# Fitting a minibinder to pyridoxal phosphate homeostasis protein

A surface that mixes charged groups, flexible polar loops and nonpolar patches poses a problem of chemical matching. A binder must cover the nonpolar side chains while offering a partner to each polar group it takes away from water. Here the surface belongs to pyridoxal phosphate homeostasis protein from Enterococcaceae, and the binder is an acidic, 85-residue chain with three helices. All structures and binding effects described below are computed predictions, not measurements.

Target sequence: MISDNLREVKQEIQDSCALASRSSTEVTLVGVTKSVDTAQTIELANQGVKHLAENRADQFLAKKEEMSHFTDLSWHFIGNLQRRKVKSIINEVDYFHALDSLKLASEIQKRAKTTVCCFIEVNVSGEISKQGIADANLEDFVEQLAPFDKIKVIGLMTLAPLQSTQEEQHELFAKLKSLQEMIQEKGLDYAPCTQTSMGMSNDFSIAIQEGATFIRVGTSLFKN

Starting binder: EDDYDFDFDDMDEVGEEFEENLEEAETEFEKQGFGDEEEFEKYKKEMEELFEEFKETDPGDTEKRREILLELRELHQDIIWDFFA

Predicted structure:
Amino acid sequence: MISDNLREVKQEIQDSCALASRSSTEVTLVGVTKSVDTAQTIELANQGVKHLAENRADQFLAKKEEMSHFTDLSWHFIGNLQRRKVKSIINEVDYFHALDSLKLASEIQKRAKTTVCCFIEVNVSGEISKQGIADANLEDFVEQLAPFDKIKVIGLMTLAPLQSTQEEQHELFAKLKSLQEMIQEKGLDYAPCTQTSMGMSNDFSIAIQEGATFIRVGTSLFKN
Amino acid sequence: EDDYDFDFDDMDEVGEEFEENLEEAETEFEKQGFGDEEEFEKYKKEMEELFEEFKETDPGDTEKRREILLELRELHQDIIWDFFA
């Protein structure tokens, strides 16, 4: 049941934070609801998970509309956002996790009515097929965002490879944390960059140990 | 123009990486023992159709080849968020 699964995830968050001498209040659980319907999403929200994520614009909009009577939810968009879909969705997004191009940034700037909290997606592995800004290009990318007053870079995001070892996960997540600290130290008004979005069902314990502040969990919440 | 830069000299390599990504996802899906097998099979068939379309597309038609690779990227992300988040 969702309640048992959530209890287990919360316990693992606490244990992981303890291993890293962190308070569990430093970690925000984002419930990834892509694979489940609105009824299951409502059930999760009623159990106190107030950060909800979708990766498709149509599903995002439908669920948010059906749940519009909730007044305390934060809606995260974690998937690729095509420029042609920005107009329809960007003013409904509280957190956007996949900022990875200046063309996308320009479209967000054009369509957003208020400043959007964004994570820059970083490709730490360096694989060409993977999304995200290459780590070597991150600094220049951030500098080029200066003209965009509708974008606030609150942090960096990455995904670990599915077949990574625990040691590789530690290295990858530590690298993202290091990049986040580098950008944070620049002291840019438009890029405070204090957060990390990293860790999913199979690796959020290690991500927390390496400094994750937002974790994205779906499978562990909804499995039987 | 699209939002993503692919190195045109590497499009065949990128296509092969997506094939490898699907094999890895299938292996990990089977290991975890949870998730909708029919839904996963739908994604797998859809990606396999795009692999064939990519191989059949003239290498000189770089616009069409890029469109296929972008669709593969979208499907792979759907698999990640559906089955592994």

Every mutation is in the binder, and each mutant is made from the best design so far and compared with it.

## Helix 1 and its surroundings

The predicted outcome of V14A with H76R is no real change in binding. Binder V14, in helix 1, rests against target I128, which the shorter alanine only grazes, and binder E17 loses its hydrogen bond to target S129. In helix 3, arginine trades the histidine's faint contact with target K130 for an equally faint one with E127. These contacts appear peripheral, and the starting design stays.

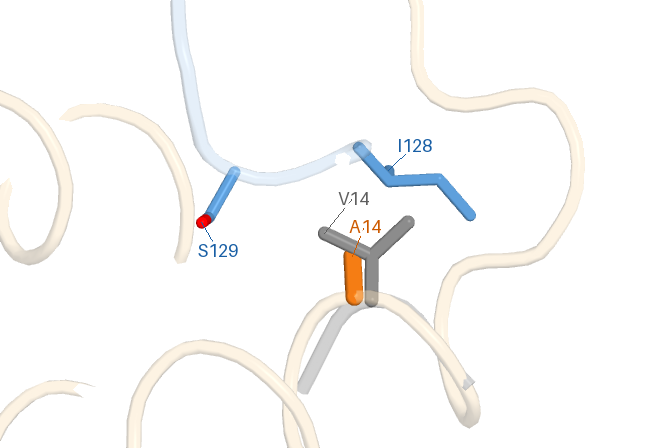
V14A beside target I128 and S129, with the old side chain gray, the new one orange and target residues blue, as in all close-ups. Here and below, any dashes link polar atoms that lie close in one sampled model; the description keeps to bonds found in a majority of the models.

The D10A and E28Q changes together decrease the binder's predicted affinity. Position 10, in the N-terminal loop, has no steady contact as either residue. Binder E28, in helix 1, lies against target Q163 and hydrogen-bonds to it, whereas glutamine merely brushes target L162. A carboxylate is a stronger acceptor than an amide, so E28Q is the likelier cause, although it is not tested alone. Neither mutation is kept.

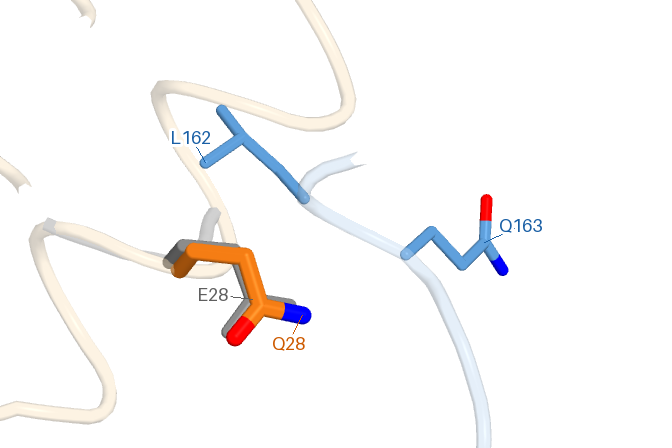
E28Q with target L162 and Q163.

## The two ends of the chain

The modelled effect of W81V with F84S is severely detrimental. Binder W81, in helix 3, fills a largely nonpolar pocket lined by target N55, I78, L159, M200 and R216, while binder F84, in the C-terminal tail, covers target L162. The mutant has no reliable bound structure. Removing so much nonpolar surface plausibly explains this, but the blame cannot be divided, and the pair is discarded.

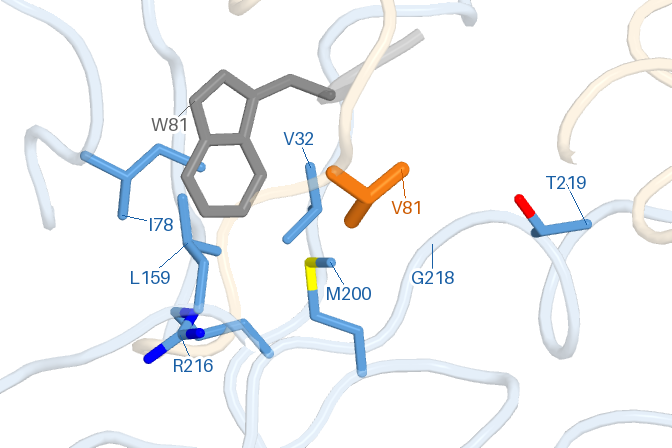
W81V overlaid on the earlier design's pose, with target residues including I78, L159, M200 and R216.

With E1D and F34L, predicted binding holds. Either acid at position 1 just reaches target K103. Binder F34, in the loop after helix 1, lies against target T219 and K223, and leucine keeps only K223. A smaller nonpolar group seems sufficient here, but it offers no advantage, so the starting design remains.

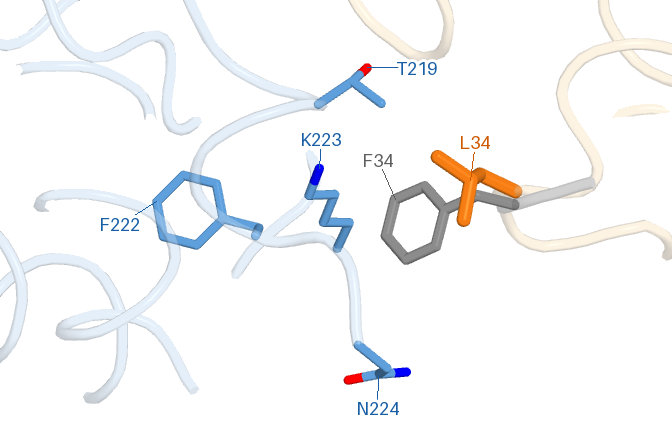
F34L near target T219, F222 and K223.

The mutant carrying D2E and D10G retains the predicted affinity of the best design so far. Binder D2 has no steady partner, whereas E2 forms a salt bridge with target K103 and a backbone hydrogen bond to target R83. Position 10 stays out of contact. An exposed salt bridge competes with water, which may be why it earns nothing, and the mutant is set aside.

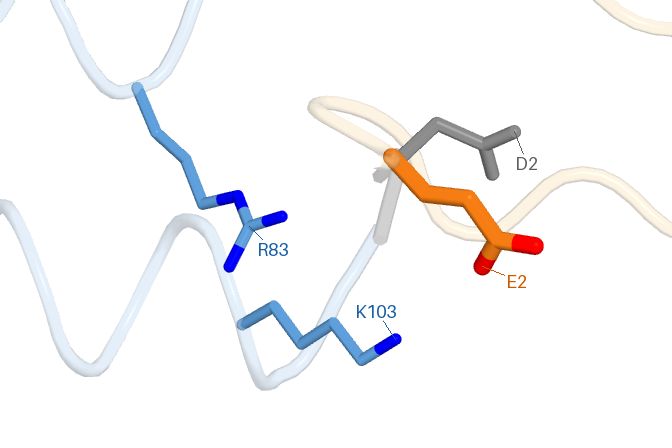
D2E with target R83 and K103.

The outcome of V14I with F84Q is a large predicted loss of binding. Isoleucine enlarges the binder residue facing target I128, and glutamine puts a polar amide where phenylalanine covers target L162. No dependable bound structure emerges. Crowding at position 14 is possible, but a second severe loss involving F84 casts more suspicion on the tail. Both mutations are dropped.

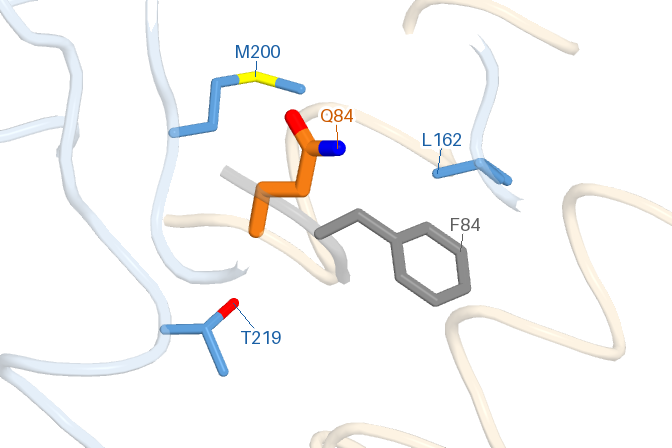
F84Q overlaid on the earlier design's pose, with target L162, M200 and T219.

Within helix 3, Q77H and W81L together increase the binder's predicted affinity. Binder Q77 contacts only target Q131, whereas histidine also fits against N80, E121 and L159 and hydrogen-bonds to E121. Its ring can both cover nonpolar surface and donate to a carboxylate, which suits this mixed site. Leucine 81 keeps only target I78 from the tryptophan's contacts, while elsewhere binder D2 gains target S101 and binder F8 gains target I128.

The histidine is an attractive explanation, though neither mutation is isolated. Both are carried forward in the new best design so far.

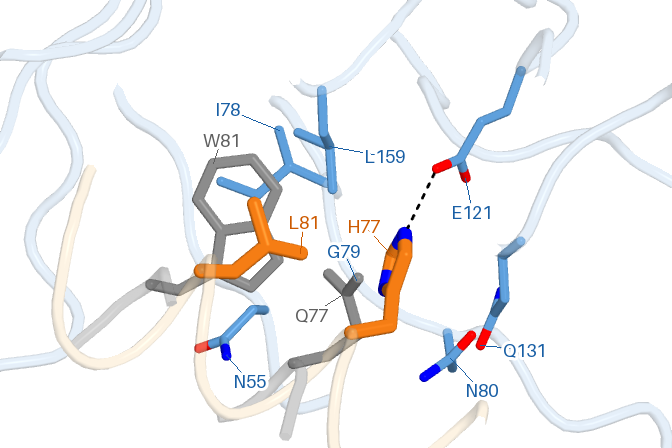
Q77H and W81L among target residues including I78, N80, E121, Q131 and L159.

## The aromatic contacts

The predicted effect of F34L with K42A is neutral. In this background, binder F34 spreads across target S35, T219, F222 and K223, and leucine again retains only K223. Position 42, in helix 2, has no steady contact before or after. Hydrogen bonds from binder D2 to target S101 and from binder Q32 to target N202 also vanish without evident cost. The mutant is not adopted.

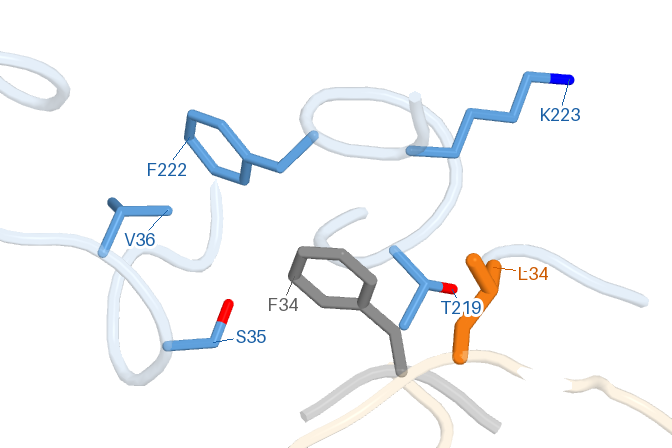
F34L with target S35, V36, T219, F222 and K223.

With Y4L and F84R, predicted binding worsens sharply. Binder Y4, in the N-terminal loop, nestles among target L102, I133, N137, D140 and F141 and hydrogen-bonds to D140. Leucine lacks both its ring and its hydroxyl, while arginine 84 brings a charge to nonpolar target L162. The model finds no convincing bound arrangement. Either mutation could be responsible, and neither is kept.

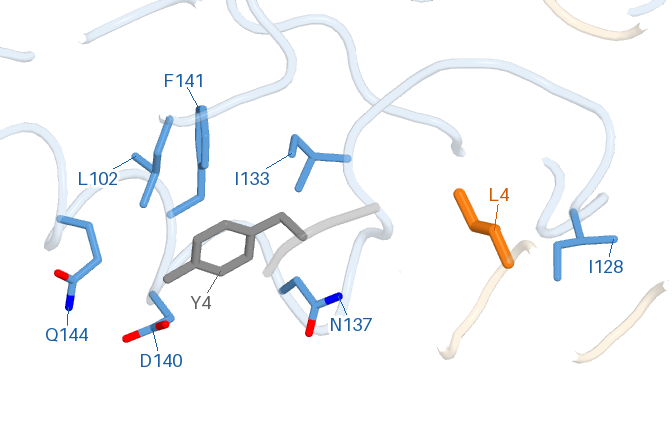
Y4L overlaid on the earlier design's pose, with target residues including L102, I133, D140 and F141.

For E24K with L81F, predicted affinity stays level. Phenylalanine 81 keeps target I78 and reaches L159, M200 and R216, much as tryptophan does. In helix 1, lysine 24 keeps the glutamate's contact with target Q163 but loses L162, as does binder E28. Fuller occupation of the pocket may add little, or losses elsewhere may offset it. The design keeps E24 and L81.

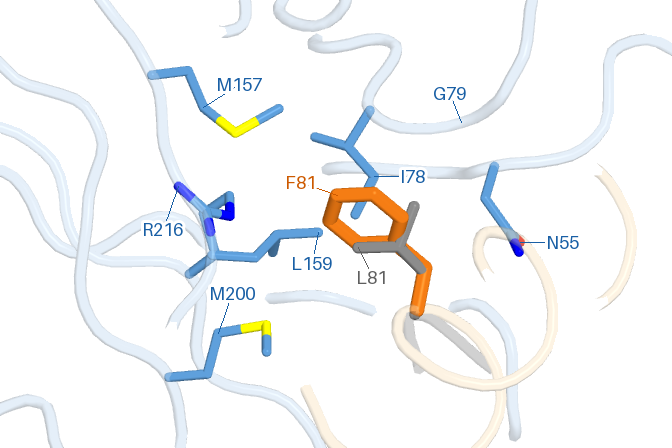
L81F among target residues including I78, L159, M200 and R216.

The computed outcome of A25K with F34Y is essentially unchanged binding. Lysine 25, in helix 1, lies against target L162, which alanine scarcely reaches. Tyrosine 34 preserves the ring's contacts with target T219, F222 and K223 and hydrogen-bonds to S35. Binder Q32 and H76, however, lose hydrogen bonds to target N202 and K130. Gains and losses may cancel, and the best design so far stands.

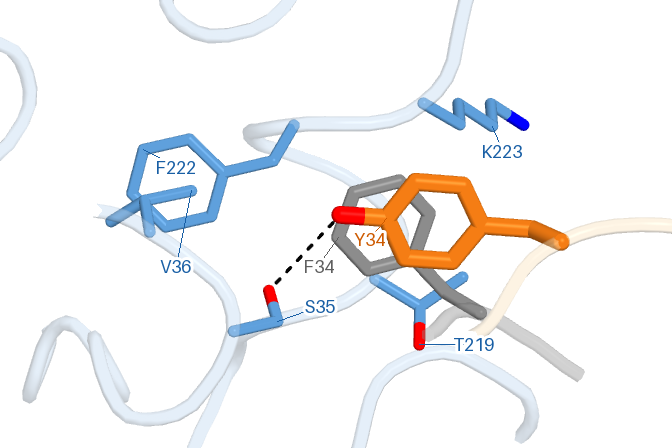
F34Y with target S35, V36, T219, F222 and K223.

## Around the target's I128 loop

The F6E and E74D changes do not appreciably alter predicted affinity. Binder F6, in the N-terminal loop, covers target N123, I128 and A134, whereas glutamate only skims I128. In helix 3, aspartate 74 still hydrogen-bonds to target N80. Binder D78 loses its bond to N80, but binder R73 gains one to target Q131. The contacts do not clearly explain why losing the ring costs so little. Neither mutation is retained.

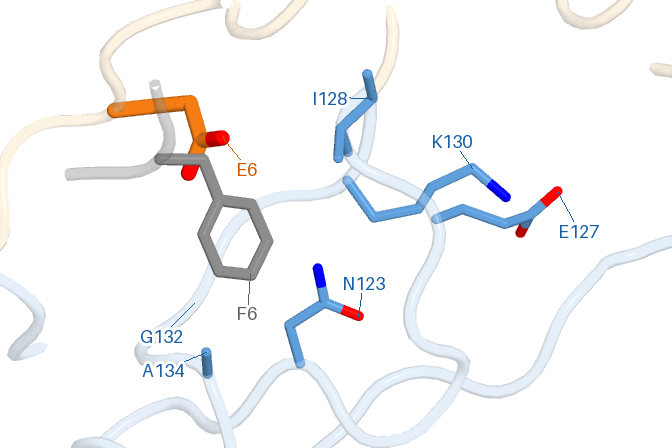
F6E near target N123, I128 and A134.

The effect of F8V with E74S on modelled binding is neutral. Valine gives up binder F8's contact with target I128, but binder D10 moves against that residue, suggesting an adaptable loop. Serine 74 maintains a hydrogen bond to target N80, so a negative charge seems unnecessary there. Binder Y4 also loses target L102 and D140 without an overall penalty. The mutant goes no further.

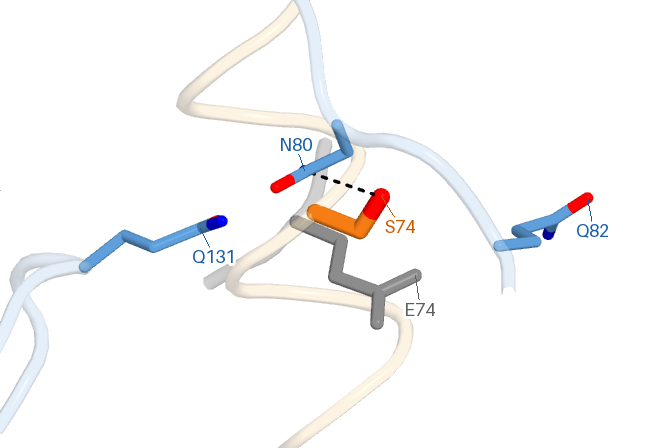
E74S with target N80, Q82 and Q131.

With D9T and E17T, predicted binding holds. Neither residue at loop position 9 has a steady partner. Binder E17, in helix 1, hydrogen-bonds to target S129, which the shorter threonine hardly reaches. As in the first mutant, this bond appears dispensable, and the best design so far is unchanged.

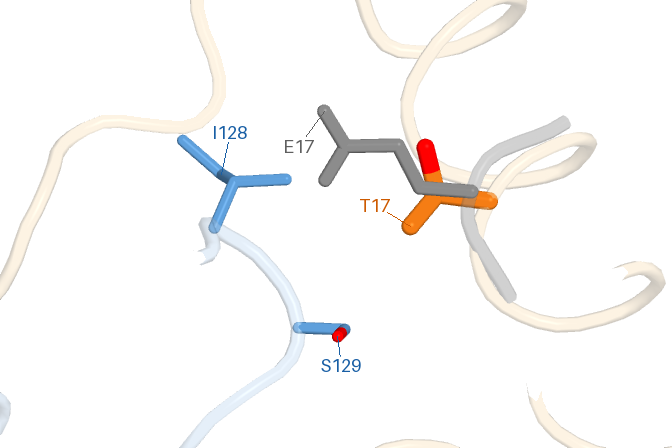
E17T beside target I128 and S129.

## The binder's loops and tail

For V14A with Q32R, predicted affinity improves over the best design so far. Alanine 14 maintains contact with target I128. Binder Q32, just after helix 1, hydrogen-bonds to target N202. Arginine stays against N202 but bonds instead to the backbone of target L162, a natural role for a long hydrogen-bond donor. Meanwhile, binder Y4 gains backbone hydrogen bonds with target A134 and N137.

V14A brings no gain in its earlier pairing, which hints at Q32R as the cause, although the background differs. Both mutations are carried forward.

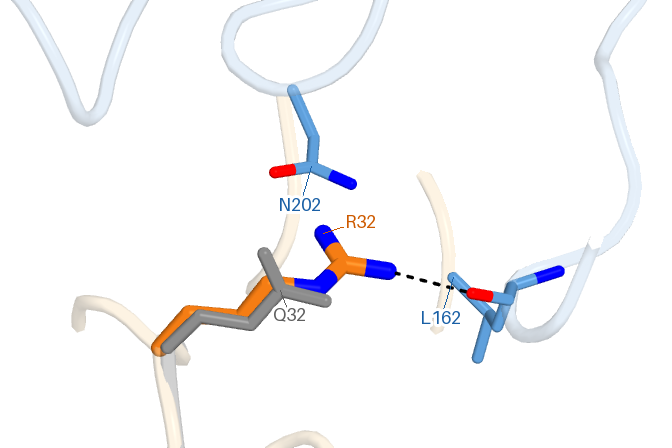
Q32R with target L162 and N202.

The predicted outcome of Y4N with Y43D is a large loss of binding. Asparagine 4 abandons the tyrosine's whole site and only grazes target D100 and S101, while binder F6 loses target N123, G126 and A134. In helix 2, aspartate loses binder Y43's hydrogen bond to target R56. The widespread disruption suggests that Y4 anchors the N-terminal loop, though Y43D may contribute. Both tyrosines stay.

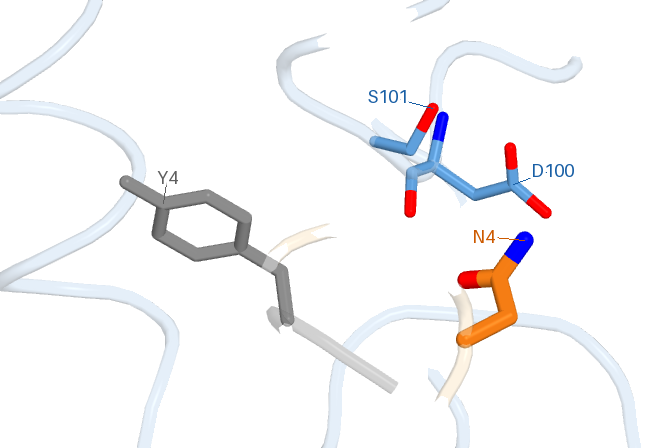
Y4N with target D100 and S101, with the old binder overlaid on the new pose.

The D10Q and E71K changes leave predicted affinity about the same. Glutamine 10 meets target I128, where aspartate has no steady contact, and position 71 in helix 3 remains unengaged. Binder H76 regains its hydrogen bond to target K130, while binder Y4 loses target L102 and its new backbone bonds. The interface seems to exchange contacts of similar worth, and the mutant is not adopted.

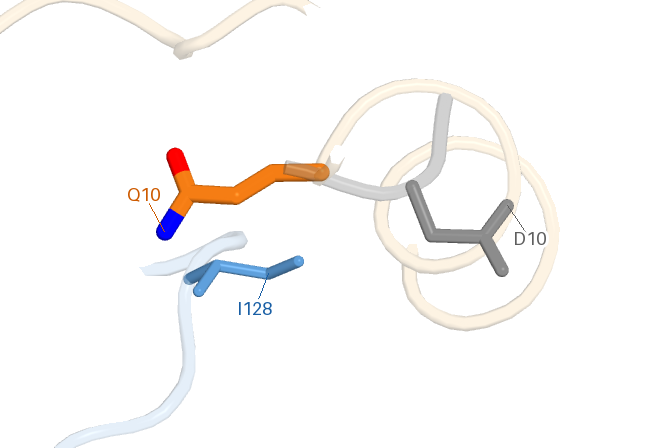
D10Q beside target I128.

The modelled effect of F34Y with A85K is strongly detrimental. Binder A85 ends the chain against target V32, with backbone hydrogen bonds to target S201 and G218. Lysine keeps V32 and S201, shifts the G218 bond to T219 and adds one to S35. Tyrosine 34 retains only target T219 and K223, and binder E28 and R32 lose their bonds to target Q163 and L162.

Because F34Y is tolerated in an earlier mutant, A85K is the stronger suspect. A long, positive side chain near target K34 and R216 may displace the tail. Neither mutation is kept.

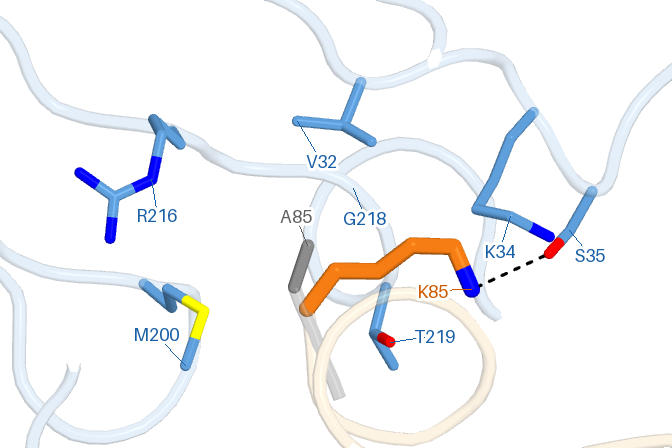
A85K among target residues including V32, K34, S35, R216, G218 and T219.

## The interface as a whole

The best design overall carries V14A, Q32R, Q77H and W81L. It has a confidently modelled interface and is predicted to bind better than the starting design.

Final binder: EDDYDFDFDDMDEAGEEFEENLEEAETEFEKRGFGDEEEFEKYKKEMEELFEEFKETDPGDTEKRREILLELRELHHDIILDFFA

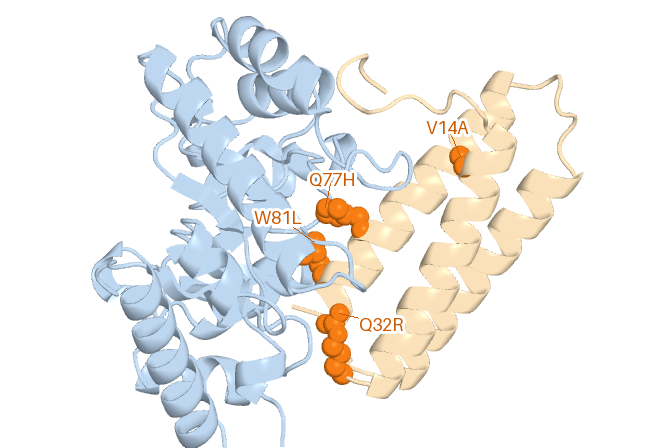
The final complex, with the target pale blue, the binder pale orange and side chains that differ from the start as orange spheres.

Since all mutations come in pairs, preferences at single positions remain inferences. The predictions favor a binder held at both ends. At the C-terminal end, they favor histidine at 77 facing target E121, a sizeable nonpolar residue such as leucine or phenylalanine at 81, phenylalanine at 84 over target L162, and a small alanine at 85. At the N-terminal end, they favor tyrosine at 4, beside target I133, D140 and F141. Between these, glutamate at 28 and arginine at 32 supply hydrogen bonds to target Q163 and the L162 backbone.

Binder positions 6, 8, 10, 17, 34 and 74 tolerate change, and extra contacts at the periphery seldom bring a predicted gain. The changes to avoid are those that accompany predicted losses: a polar or charged residue at 84, removal of the ring at 4, lysine at 85 and loss of the carboxylate at 28.